# Designing a minibinder for S-adenosylmethionine decarboxylase

The target was S-adenosylmethionine decarboxylase from *Endozoicomonas*.

Target sequence: MSSQRLPLKHTDEHCFLQETQPAQTTDDHFIQRDGKIFAGYHLLVDLWQAHSLNNLALMRSTLKECVEICNATLLHIHLHHFEPNGGISGVAVLAESHISVHTWPERSFAAFDIFMCGKATPQNAIAILQRTFAPQNVDIRQELRGVIEQSISPLQEHGLSYEHV

Starting 91-residue binder: QDPNRTTIKITKDKDGNYSVKIDSIDYEQKLEAIAMYIFILSGKPPSELTAEDLKELAKKNKDVSIFDLGGGKVAFKDDDGDEYILERKKQ

Computed backbone of the complex, before any changes:
């Protein structure tokens, strides 16, 4: 059986289909979107066959650019540059959570964690990382974190609901 | 399959051509992944794309995953064969 195609939502003339509205937030600042309530997006990003992974100044400027393009607020960056490989480990602390990184220049590999809550858009960071470090492969696992009120009980799926008797 | 997890794999081959594989059972998360890939291809945040940008994007990628439908519309075809139509809102 073929799946039914659903038309993508139209947006204005500056449009992109998923940017039609900001997500709503609850009183405790969780995200409410498309029937889900959750704390935020957590992107686990692996860059393979990447370059410039030992350049501290580039990493610092790249993290700042990622924060800006994601519409987040930078509080602090700490990067540690290892000797003799020149690998980098560090974190950008955000009002919206964090970006962390660890690089292995000797393997041309970098691992980023991008966790953002609220109205930030962590997905926008991927293009910055790809442009900056020029990997051959980018592997991303996106996790919704802190998901609540997602379950429809088996009773509700069959037209039943909780009873008060 | 976890409805709260999406896996995205983006590859740049030796000729500089991009491809993407998106694994998600959630429609909204698939759209987020498509937007992520379009940002890579276009060099612009999706919210900043013009109708001409969309036409150029489709021209450069018509044999892979993005197809010009005319009228300011493009289709993204995922690796399961499902199509997602992208267009600018008319005001």
């Amino acid at each position: 059986m073929s799946s039914q195609r659903l038309p993508l939502k139209h947006t204005d003339e500056h449009c992109f289909l998923q940017e039609t509205q900001p997500a709503q937030t609850t009183d405790d600042h969780f995200i409410q979107r498309d029937g889900k309530i959750f704390a935020g997006y957590h992107l686990l990003v692996d860059l393979w066959q990447a370059h410039s992974l030992n350049n501290l100044a580039l990493m610092r400027s790249t993290l700042k650019e990622c924060v800006e393009i994601c519409n987040a607020t930078l509080l602090h960056i700490h990067l540690h540059h290892f000797e003799p490989n020149g690998g980098i480990s560090g974190v950008a602390v955000l009002a919206e959570s964090h970006i962390s990184v660890h690089t292995w220049p000797e393997r041309s590999f970098a691992a980023f964690d991008i966790f953002m809550c609220g109205k930030a858009t962590p997905q926008n960071a991927i293009a910055i990382l790809q442009r900056t470090f020029a990997p051959q492969n980018v592997d991303i696992r996106q996790e919704l974190r802190g998901v609540i009120e997602q379950s429809i009980s088996p009773l509700q799926e069959h037209g039943l609901s909780y009873e008060h008797v | 399959q976890d409805p709260n997890r999406t896996t995205i794999k983006i590859t740049k081959d030796k000729d500089g051509n991009y491809s993407v594989k998106i694994d998600s059972i959630d429609y909204e998360q698939k759209l987020e992944a498509i937007a992520m890939y379009i940002f890579i291809l276009s060099g612009k945040p999706p919210s900043e794309l013009t109708a001409e940008d969309l036409k150029e994007l489709a021209k450069k990628n018509k044999d892979v995953s993005i197809f010009d439908l005319g009228g300011g519309k493009v289709a993204f075809k995922d690796d399961d064969g499902d199509e997602y139509i992208l267009e600018r809102k008319k005001q």

Nobody measured binding here; every structure and outcome is a computer prediction.

## The first helix and the N-terminal loop

The first candidate changed the binder's Phe39 to Met, Ile40 to Val and Glu87 to Lys, and was predicted to strengthen the interaction. As the binder shifted, position 39 traded the target's Ile69 for Gln123, keeping Asn124 and Ala127, while position 40 traded Ala127 for Val138, keeping Gln130. Lys87 only grazed the target. Flexible methionine may fit this helical surface better than a rigid ring, though no mutation was tested alone. This candidate became the parent, the base for further mutations.

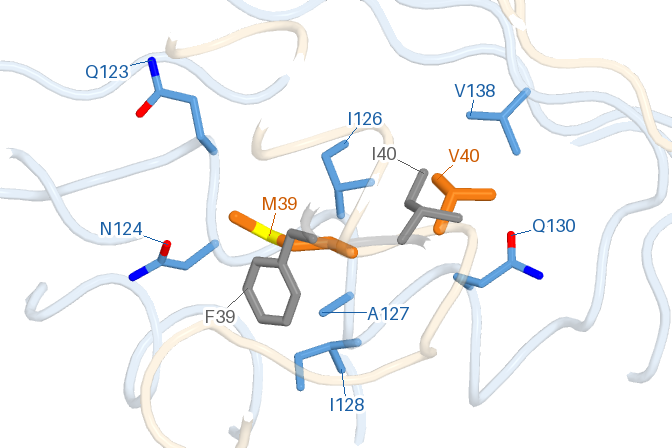
Phe39 to Met and Ile40 to Val near the target's Gln123, Ala127 and Val138, with old side chains gray, new ones orange and target residues blue. Only one of the repeated predictions is pictured each time, with dashes for its possible hydrogen bonds; the text follows the consensus of the predictions, so the two can differ.

With Asn4 to Leu, Ile25 to Val and Lys90 to Gln, the binder ended up about level with the parent in predicted binding. Leu4 gave up a hydrogen bond to the target's Lys36 but kept its backbone bond to Leu144 and its packing against Leu144 and Val147. The lost bond seemed dispensable. Positions 25 and 90 made no lasting contact.

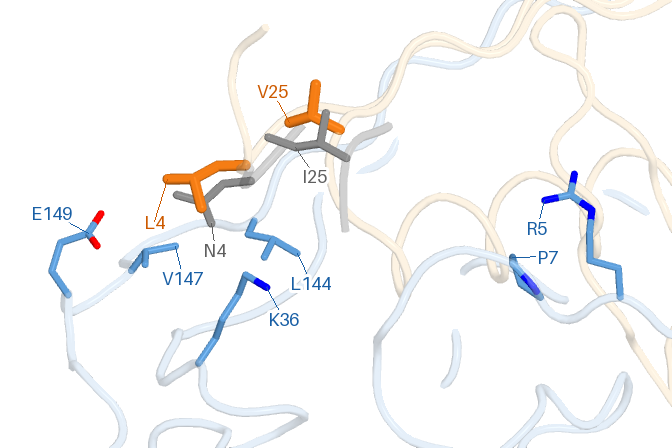
Asn4 to Leu and Ile25 to Val, with the target's Lys36, Leu144 and Val147.

Next came Met36 to Ala, Val40 to Leu and Asp82 to Glu; predicted binding was greatly diminished. Met36 had nestled against the target's Gln123, Ile126 and Ile140, whereas alanine scarcely reached the first two. Leu40 exchanged Val138 for Ala127, and Glu82 lost touch with the target's Lys9. Hollowing out a hydrophobic contact was a likely cost.

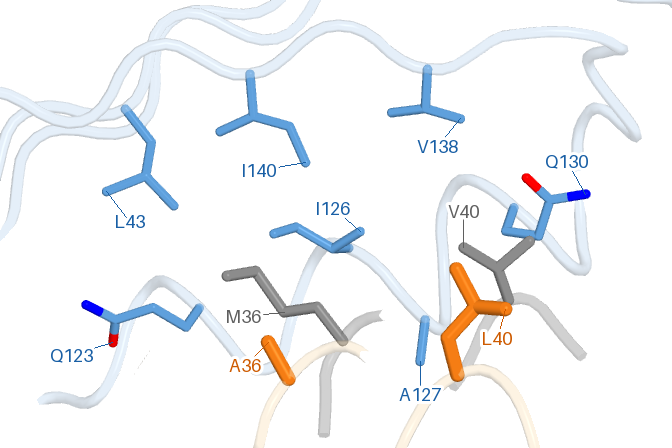
Met36 to Ala and Val40 to Leu beside the target's Gln123, Ile126, Val138 and Ile140.

## The flanking strands and loops

As for Tyr18 to Ser with Glu83 to Val, the modelled binder held on much as the parent did. Serine dropped the tyrosine's hydrogen bond to the target's Gln130, apparently at little cost. Position 83 just brushed the target's His10 either way.

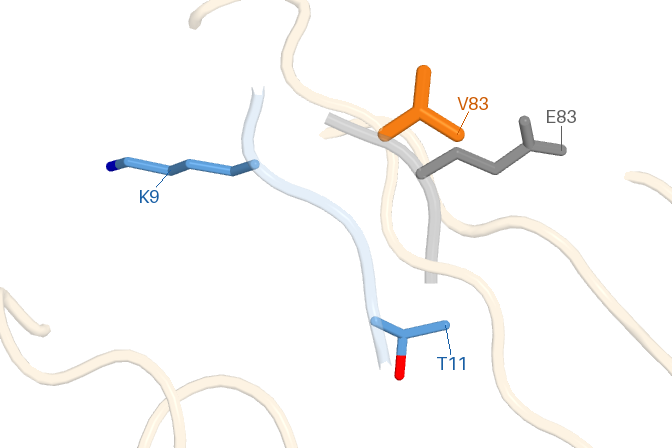
Glu83 to Val near the target's Lys9 and Thr11.

For the candidate with Asp26 to Glu, Leu54 to Met and Ile85 to Leu, predicted engagement waned. Asp26 had formed a salt bridge with the target's Lys36, which glutamate failed to keep despite its identical charge, so length may matter here. Positions 54 and 85 lost their faint contacts, and the binder shifted.

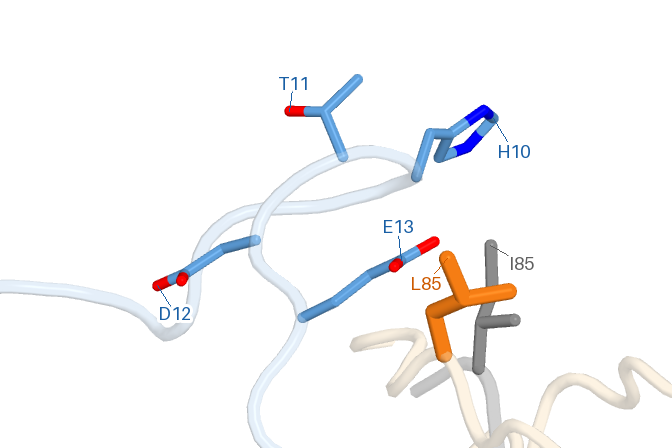
Ile85 to Leu beside the target's His10 to Glu13 stretch.

Checked in silico, Lys44 to His, Glu48 to Asp and Leu86 to Arg looked like a large downgrade. The binder docked differently. Position 48 lost its salt bridge with the target's Arg131, position 44 lost its light touch on Ala127 and Arg131, and position 86 left Leu17 to hydrogen-bond with Gln4. These changes could have been either causes or consequences of the move.

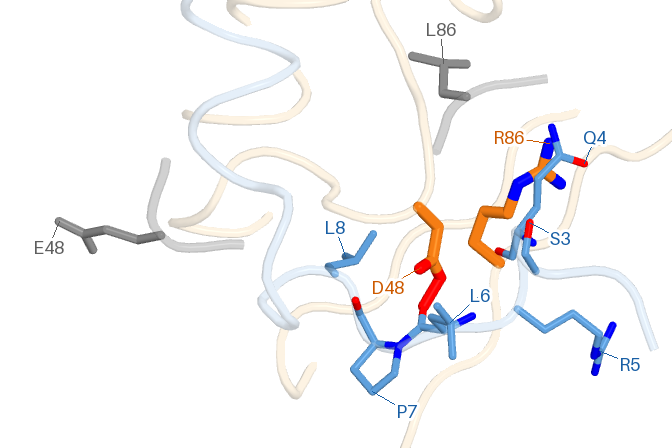
Leu86 to Arg and Glu48 to Asp near the target's Gln4 and Pro7, with the old binder overlaid on the new pose.

The thing to know about Asn4 to Phe and Thr7 to Tyr is that they left the predicted interaction essentially alone. Phe4 lay against the target's Lys36, Leu144 and Val147, keeping the backbone bond. Tyr7 settled against Arg141 while the binder's Arg5 stopped doing so, perhaps an even trade.

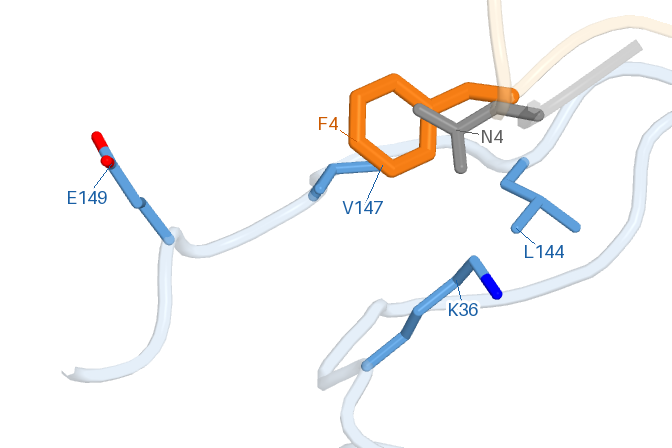
Asn4 to Phe among the target's Lys36, Leu144 and Val147.

Swapping Pro45 to Leu and Leu86 to Glu gave a binder predicted to be stronger. Position 45 kept the target's Ile69 and exchanged Ala127 for Asn124, while Glu86 let go of Leu17. In the shifted pose, the binder's Met39 also reached the target's Ile126, although Glu48 lost its salt bridge and Tyr18 its hydrogen bond. Better hydrophobic packing may have outweighed those losses, but neither mutation can take sole credit. This became the new parent.

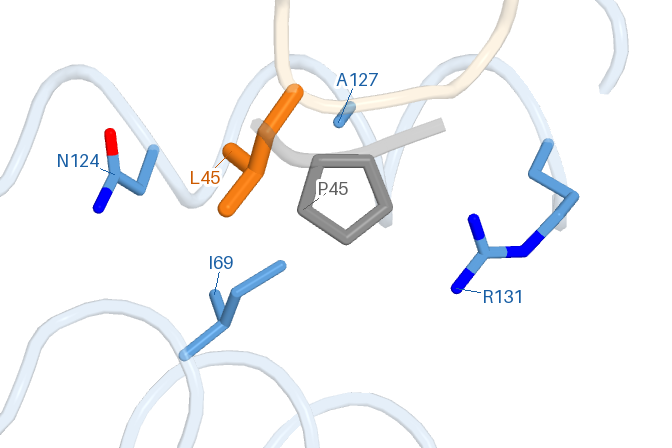
Pro45 to Leu beside the target's Ile69, Asn124 and Ala127.

## The polar part of the first helix

Glu32 to Trp came with Leu69 to Asn, and modelled binding was diminished. Glu32 had made a salt bridge with the target's Arg33 and hydrogen bonds with Tyr41 and Gln142. Tryptophan lost all of these and leaned on Leu17, Tyr41, Thr121 and Gln123, probably a poor exchange at such a polar site. The binder's position 69 stayed off the target.

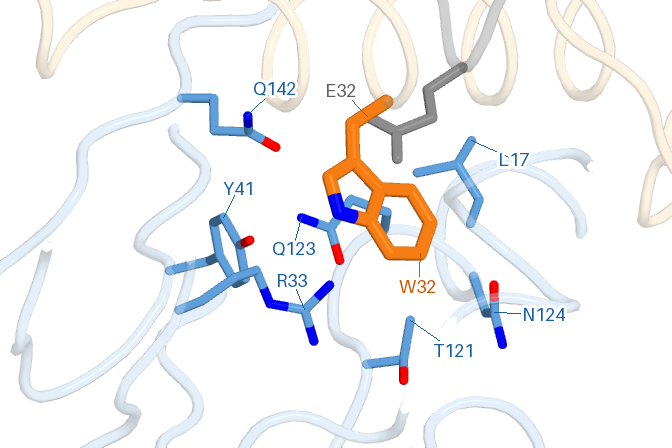
Glu32 to Trp among the target's Arg33, Tyr41, Gln123 and Gln142.

In the case of Ile25 to Val, Tyr27 to Lys and Glu32 to Gln, the binder was predicted to bind about as tightly as the parent. Glutamine lost the salt bridge but still hydrogen-bonded to the target's Tyr41 and Gln142. Taken with the tryptophan result, this suggested that those bonds mattered more than the charge. Neither other position made steady contact.

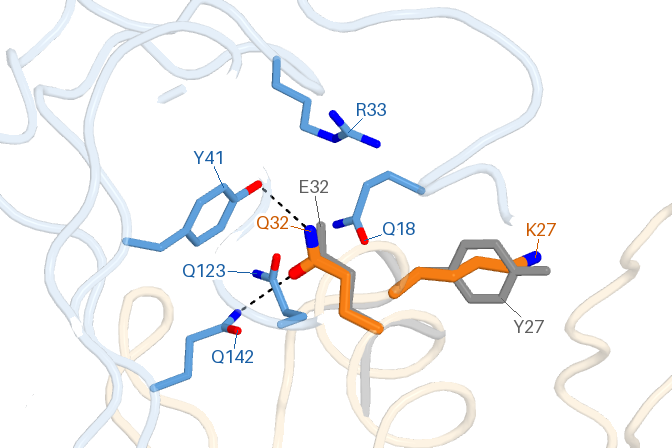
Glu32 to Gln and Tyr27 to Lys with the target's Arg33, Tyr41 and Gln142, the old binder overlaid on the new pose.

## Around the edges of the interface

With Lys44 to Ile and Tyr84 to Leu, computed engagement fell sharply. The binder adopted a different pose, although Lys44 had only skimmed the target's Ala127 and Arg131 and Tyr84 had no stable contact. The contacts did not explain the drop, but both candidates that replaced Lys44 docked differently.

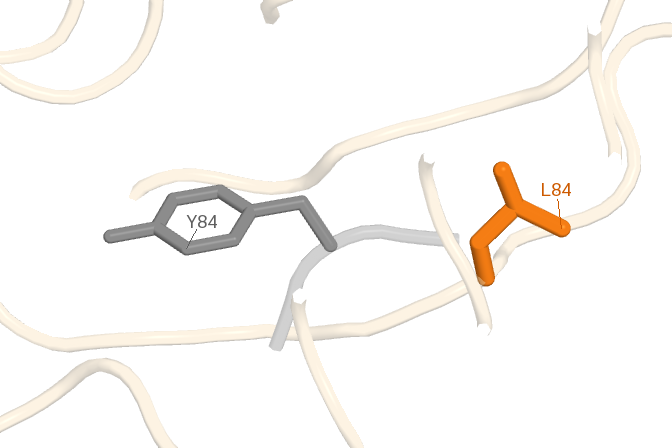
Tyr84 to Leu, with the old binder overlaid on the new pose and no target residue close enough to draw.

Run through the prediction, Lys12 to Asp with Ile85 to Phe looked like a major step down. Asp12 kept its backbone pairing and packing with the target's Gln136 but lost a second hydrogen bond to it. Phe85 hardly touched Gln18 and Glu19. The binder shifted and its Asp26 lost the bridge to the target's Lys36, so the damage may have spread beyond the mutated sites.

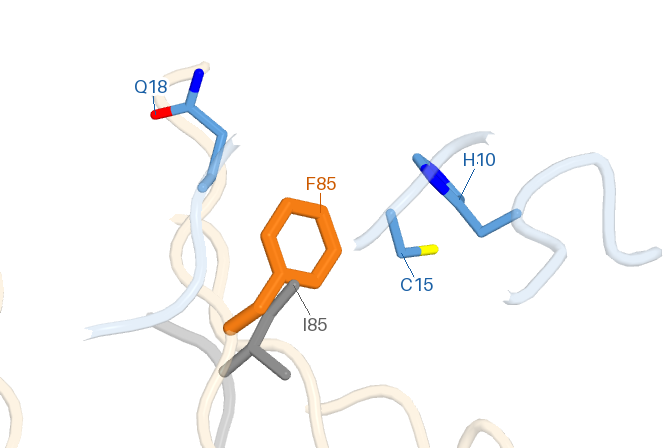
Ile85 to Phe near the target's His10, Cys15 and Gln18, with the old binder overlaid on the new pose.

## The helix face and its neighbours

The combination of Gln29 to Lys, Met39 to Leu and Asp82 to Glu greatly weakened the predicted interaction. Met39 had spanned the target's Gln123, Asn124, Ile126 and Ala127; leucine kept only Ala127 and picked up Leu17. The binder's Asp26 and Glu32 both lost their salt bridges, while Lys29 still lay on the target's Leu144. Branched leucine may lack methionine's reach. However, Glu82, which made no steady contact, had also appeared in an earlier steep drop.

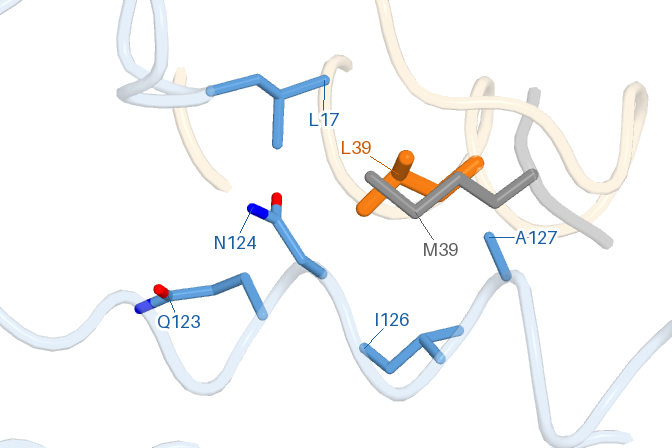
Met39 to Leu with the target's Leu17, Gln123, Asn124, Ile126 and Ala127.

Given Asn4 to Gln, Tyr84 to Leu and Ile85 to Pro, the binder came out weaker in the model. Gln4 kept the backbone bond to the target's Leu144 but packed only against Val147. Leu84 grazed Cys15, and Pro85 stayed clear. Proline lacks a backbone NH and may have disturbed the binder's own strand.

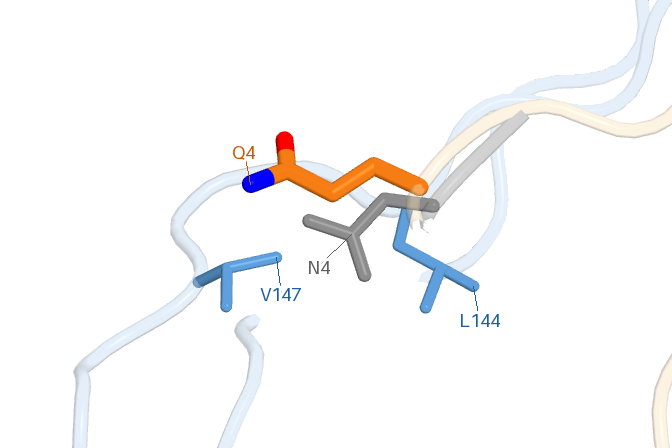
Asn4 to Gln by the target's Leu144 and Val147, with the old binder overlaid on the new pose.

Another candidate paired Ile25 to Glu with Phe67 to Met; predicted binding was preserved. The pose shifted, but neither position held onto the target before or after, which probably explained the tolerance.

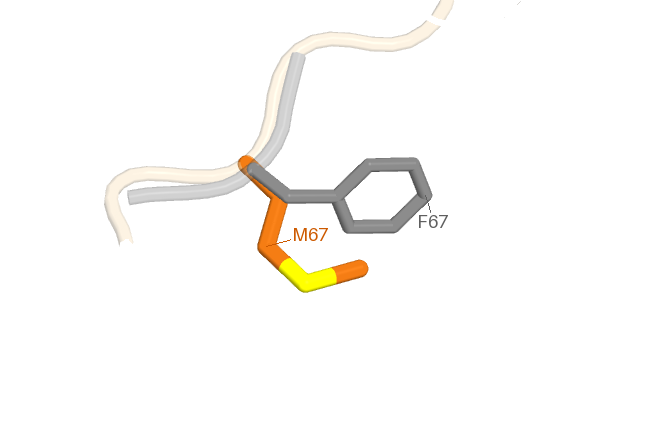
Phe67 to Met, with the old binder overlaid on the new pose and no target residue near enough to show.

## The loops and outer strands

As for Asn4 to Asp, Tyr18 to Gln and Gln29 to Leu, the modelled binder held the target more loosely. Asp4 gained a salt bridge with the target's Lys36 but lost Val147. Gln18 lost a slight touch on Gln130, and Leu29 stayed on Leu144. Both weaker candidates mutated at position 4 had lost part of the Leu144 and Val147 packing, hinting that it mattered more than a new charge pair.

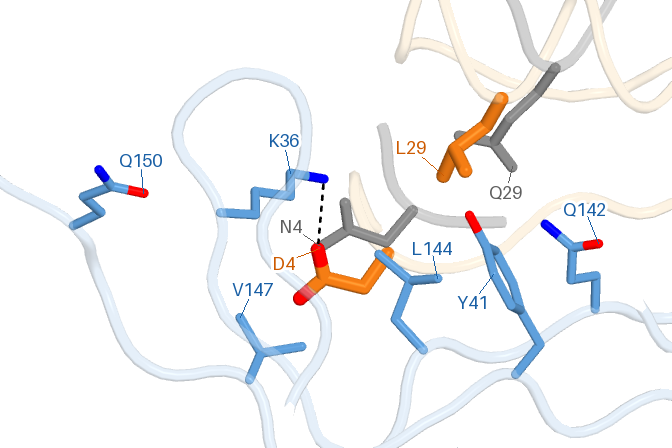
Asn4 to Asp and Gln29 to Leu near the target's Lys36, Leu144 and Val147.

Under Asp26 to His, Leu45 to Arg and Leu69 to Glu, predicted engagement declined. His26 rested against the target's Lys36 without a salt bridge. Arg45 still packed on Ile69 and Asn124, though it brought a charge to a partly hydrophobic spot. A new bridge from Glu69 to the target's Arg5 apparently did not compensate.

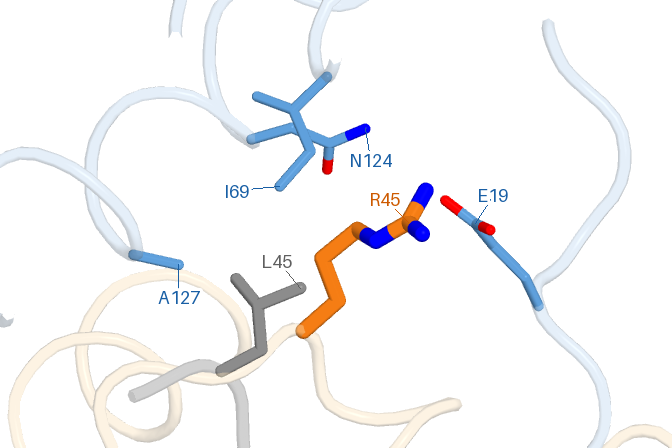
Leu45 to Arg beside the target's Glu19, Ile69 and Asn124.

In silico, Gly71 to Asp with Glu83 to Gln looked like a wash. Asp71 stayed away from the target, and Gln83 merely brushed its Cys15 and Phe16 as the pose shifted.

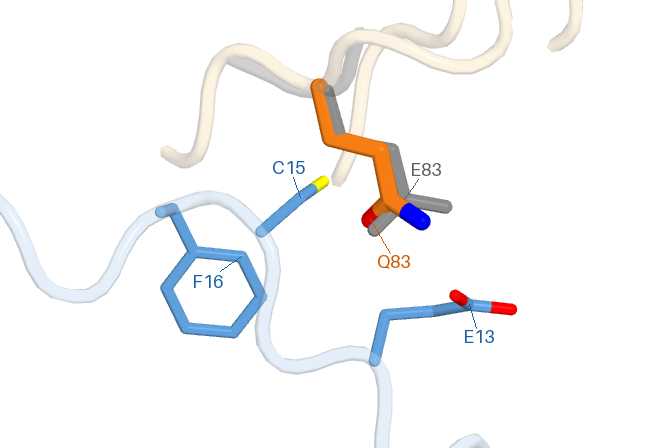
Glu83 to Gln near the target's Glu13, Cys15 and Phe16, with the old binder overlaid on the new pose.

## What the target wants

The best design carried Phe39 to Met, Ile40 to Val, Pro45 to Leu, Leu86 to Glu and Glu87 to Lys. It was predicted to bind far better than the start, with a confidently modelled interface.

Final sequence: QDPNRTTIKITKDKDGNYSVKIDSIDYEQKLEAIAMYIMVLSGKLPSELTAEDLKELAKKNKDVSIFDLGGGKVAFKDDDGDEYIEKRKKQ

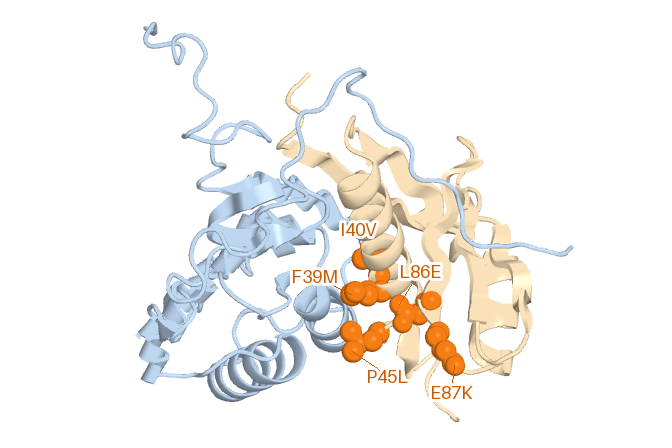
The final complex, with the target pale blue, the binder pale orange and side chains that differ from the start as orange spheres.

The predictions favor a binder whose first strand pairs with the target's, through backbone bonds from positions 6, 8, 10 and 12 to Gln142, Ile140, Val138 and Gln136. Alongside, the binder's Arg5 and Lys9 met the target's Glu143 and Asp139.

They also favor hydrophobic packing beside that strand: long, flexible methionines at 36 and 39 against the target's Gln123 to Ala127 stretch, valine at 40 on Val138, and leucine at 45 on Ile69. Polar positions appear to need a precise fit, with aspartate at 26 for the target's Lys36, and glutamate or glutamine at 32 for Tyr41 and Gln142. Position 4 accepted asparagine, leucine or phenylalanine, each covering the target's Leu144 and Val147.

Because mutations came in groups, the cautions are inferences. The predictions argue against shrinking the binder's Met36, branching position 39, putting a bulky ring at 32 or replacing Asp26. Candidates that altered its Lys44, Leu69, Asp82, Tyr84 or Ile85 also consistently fared worse, despite little direct contact at those positions.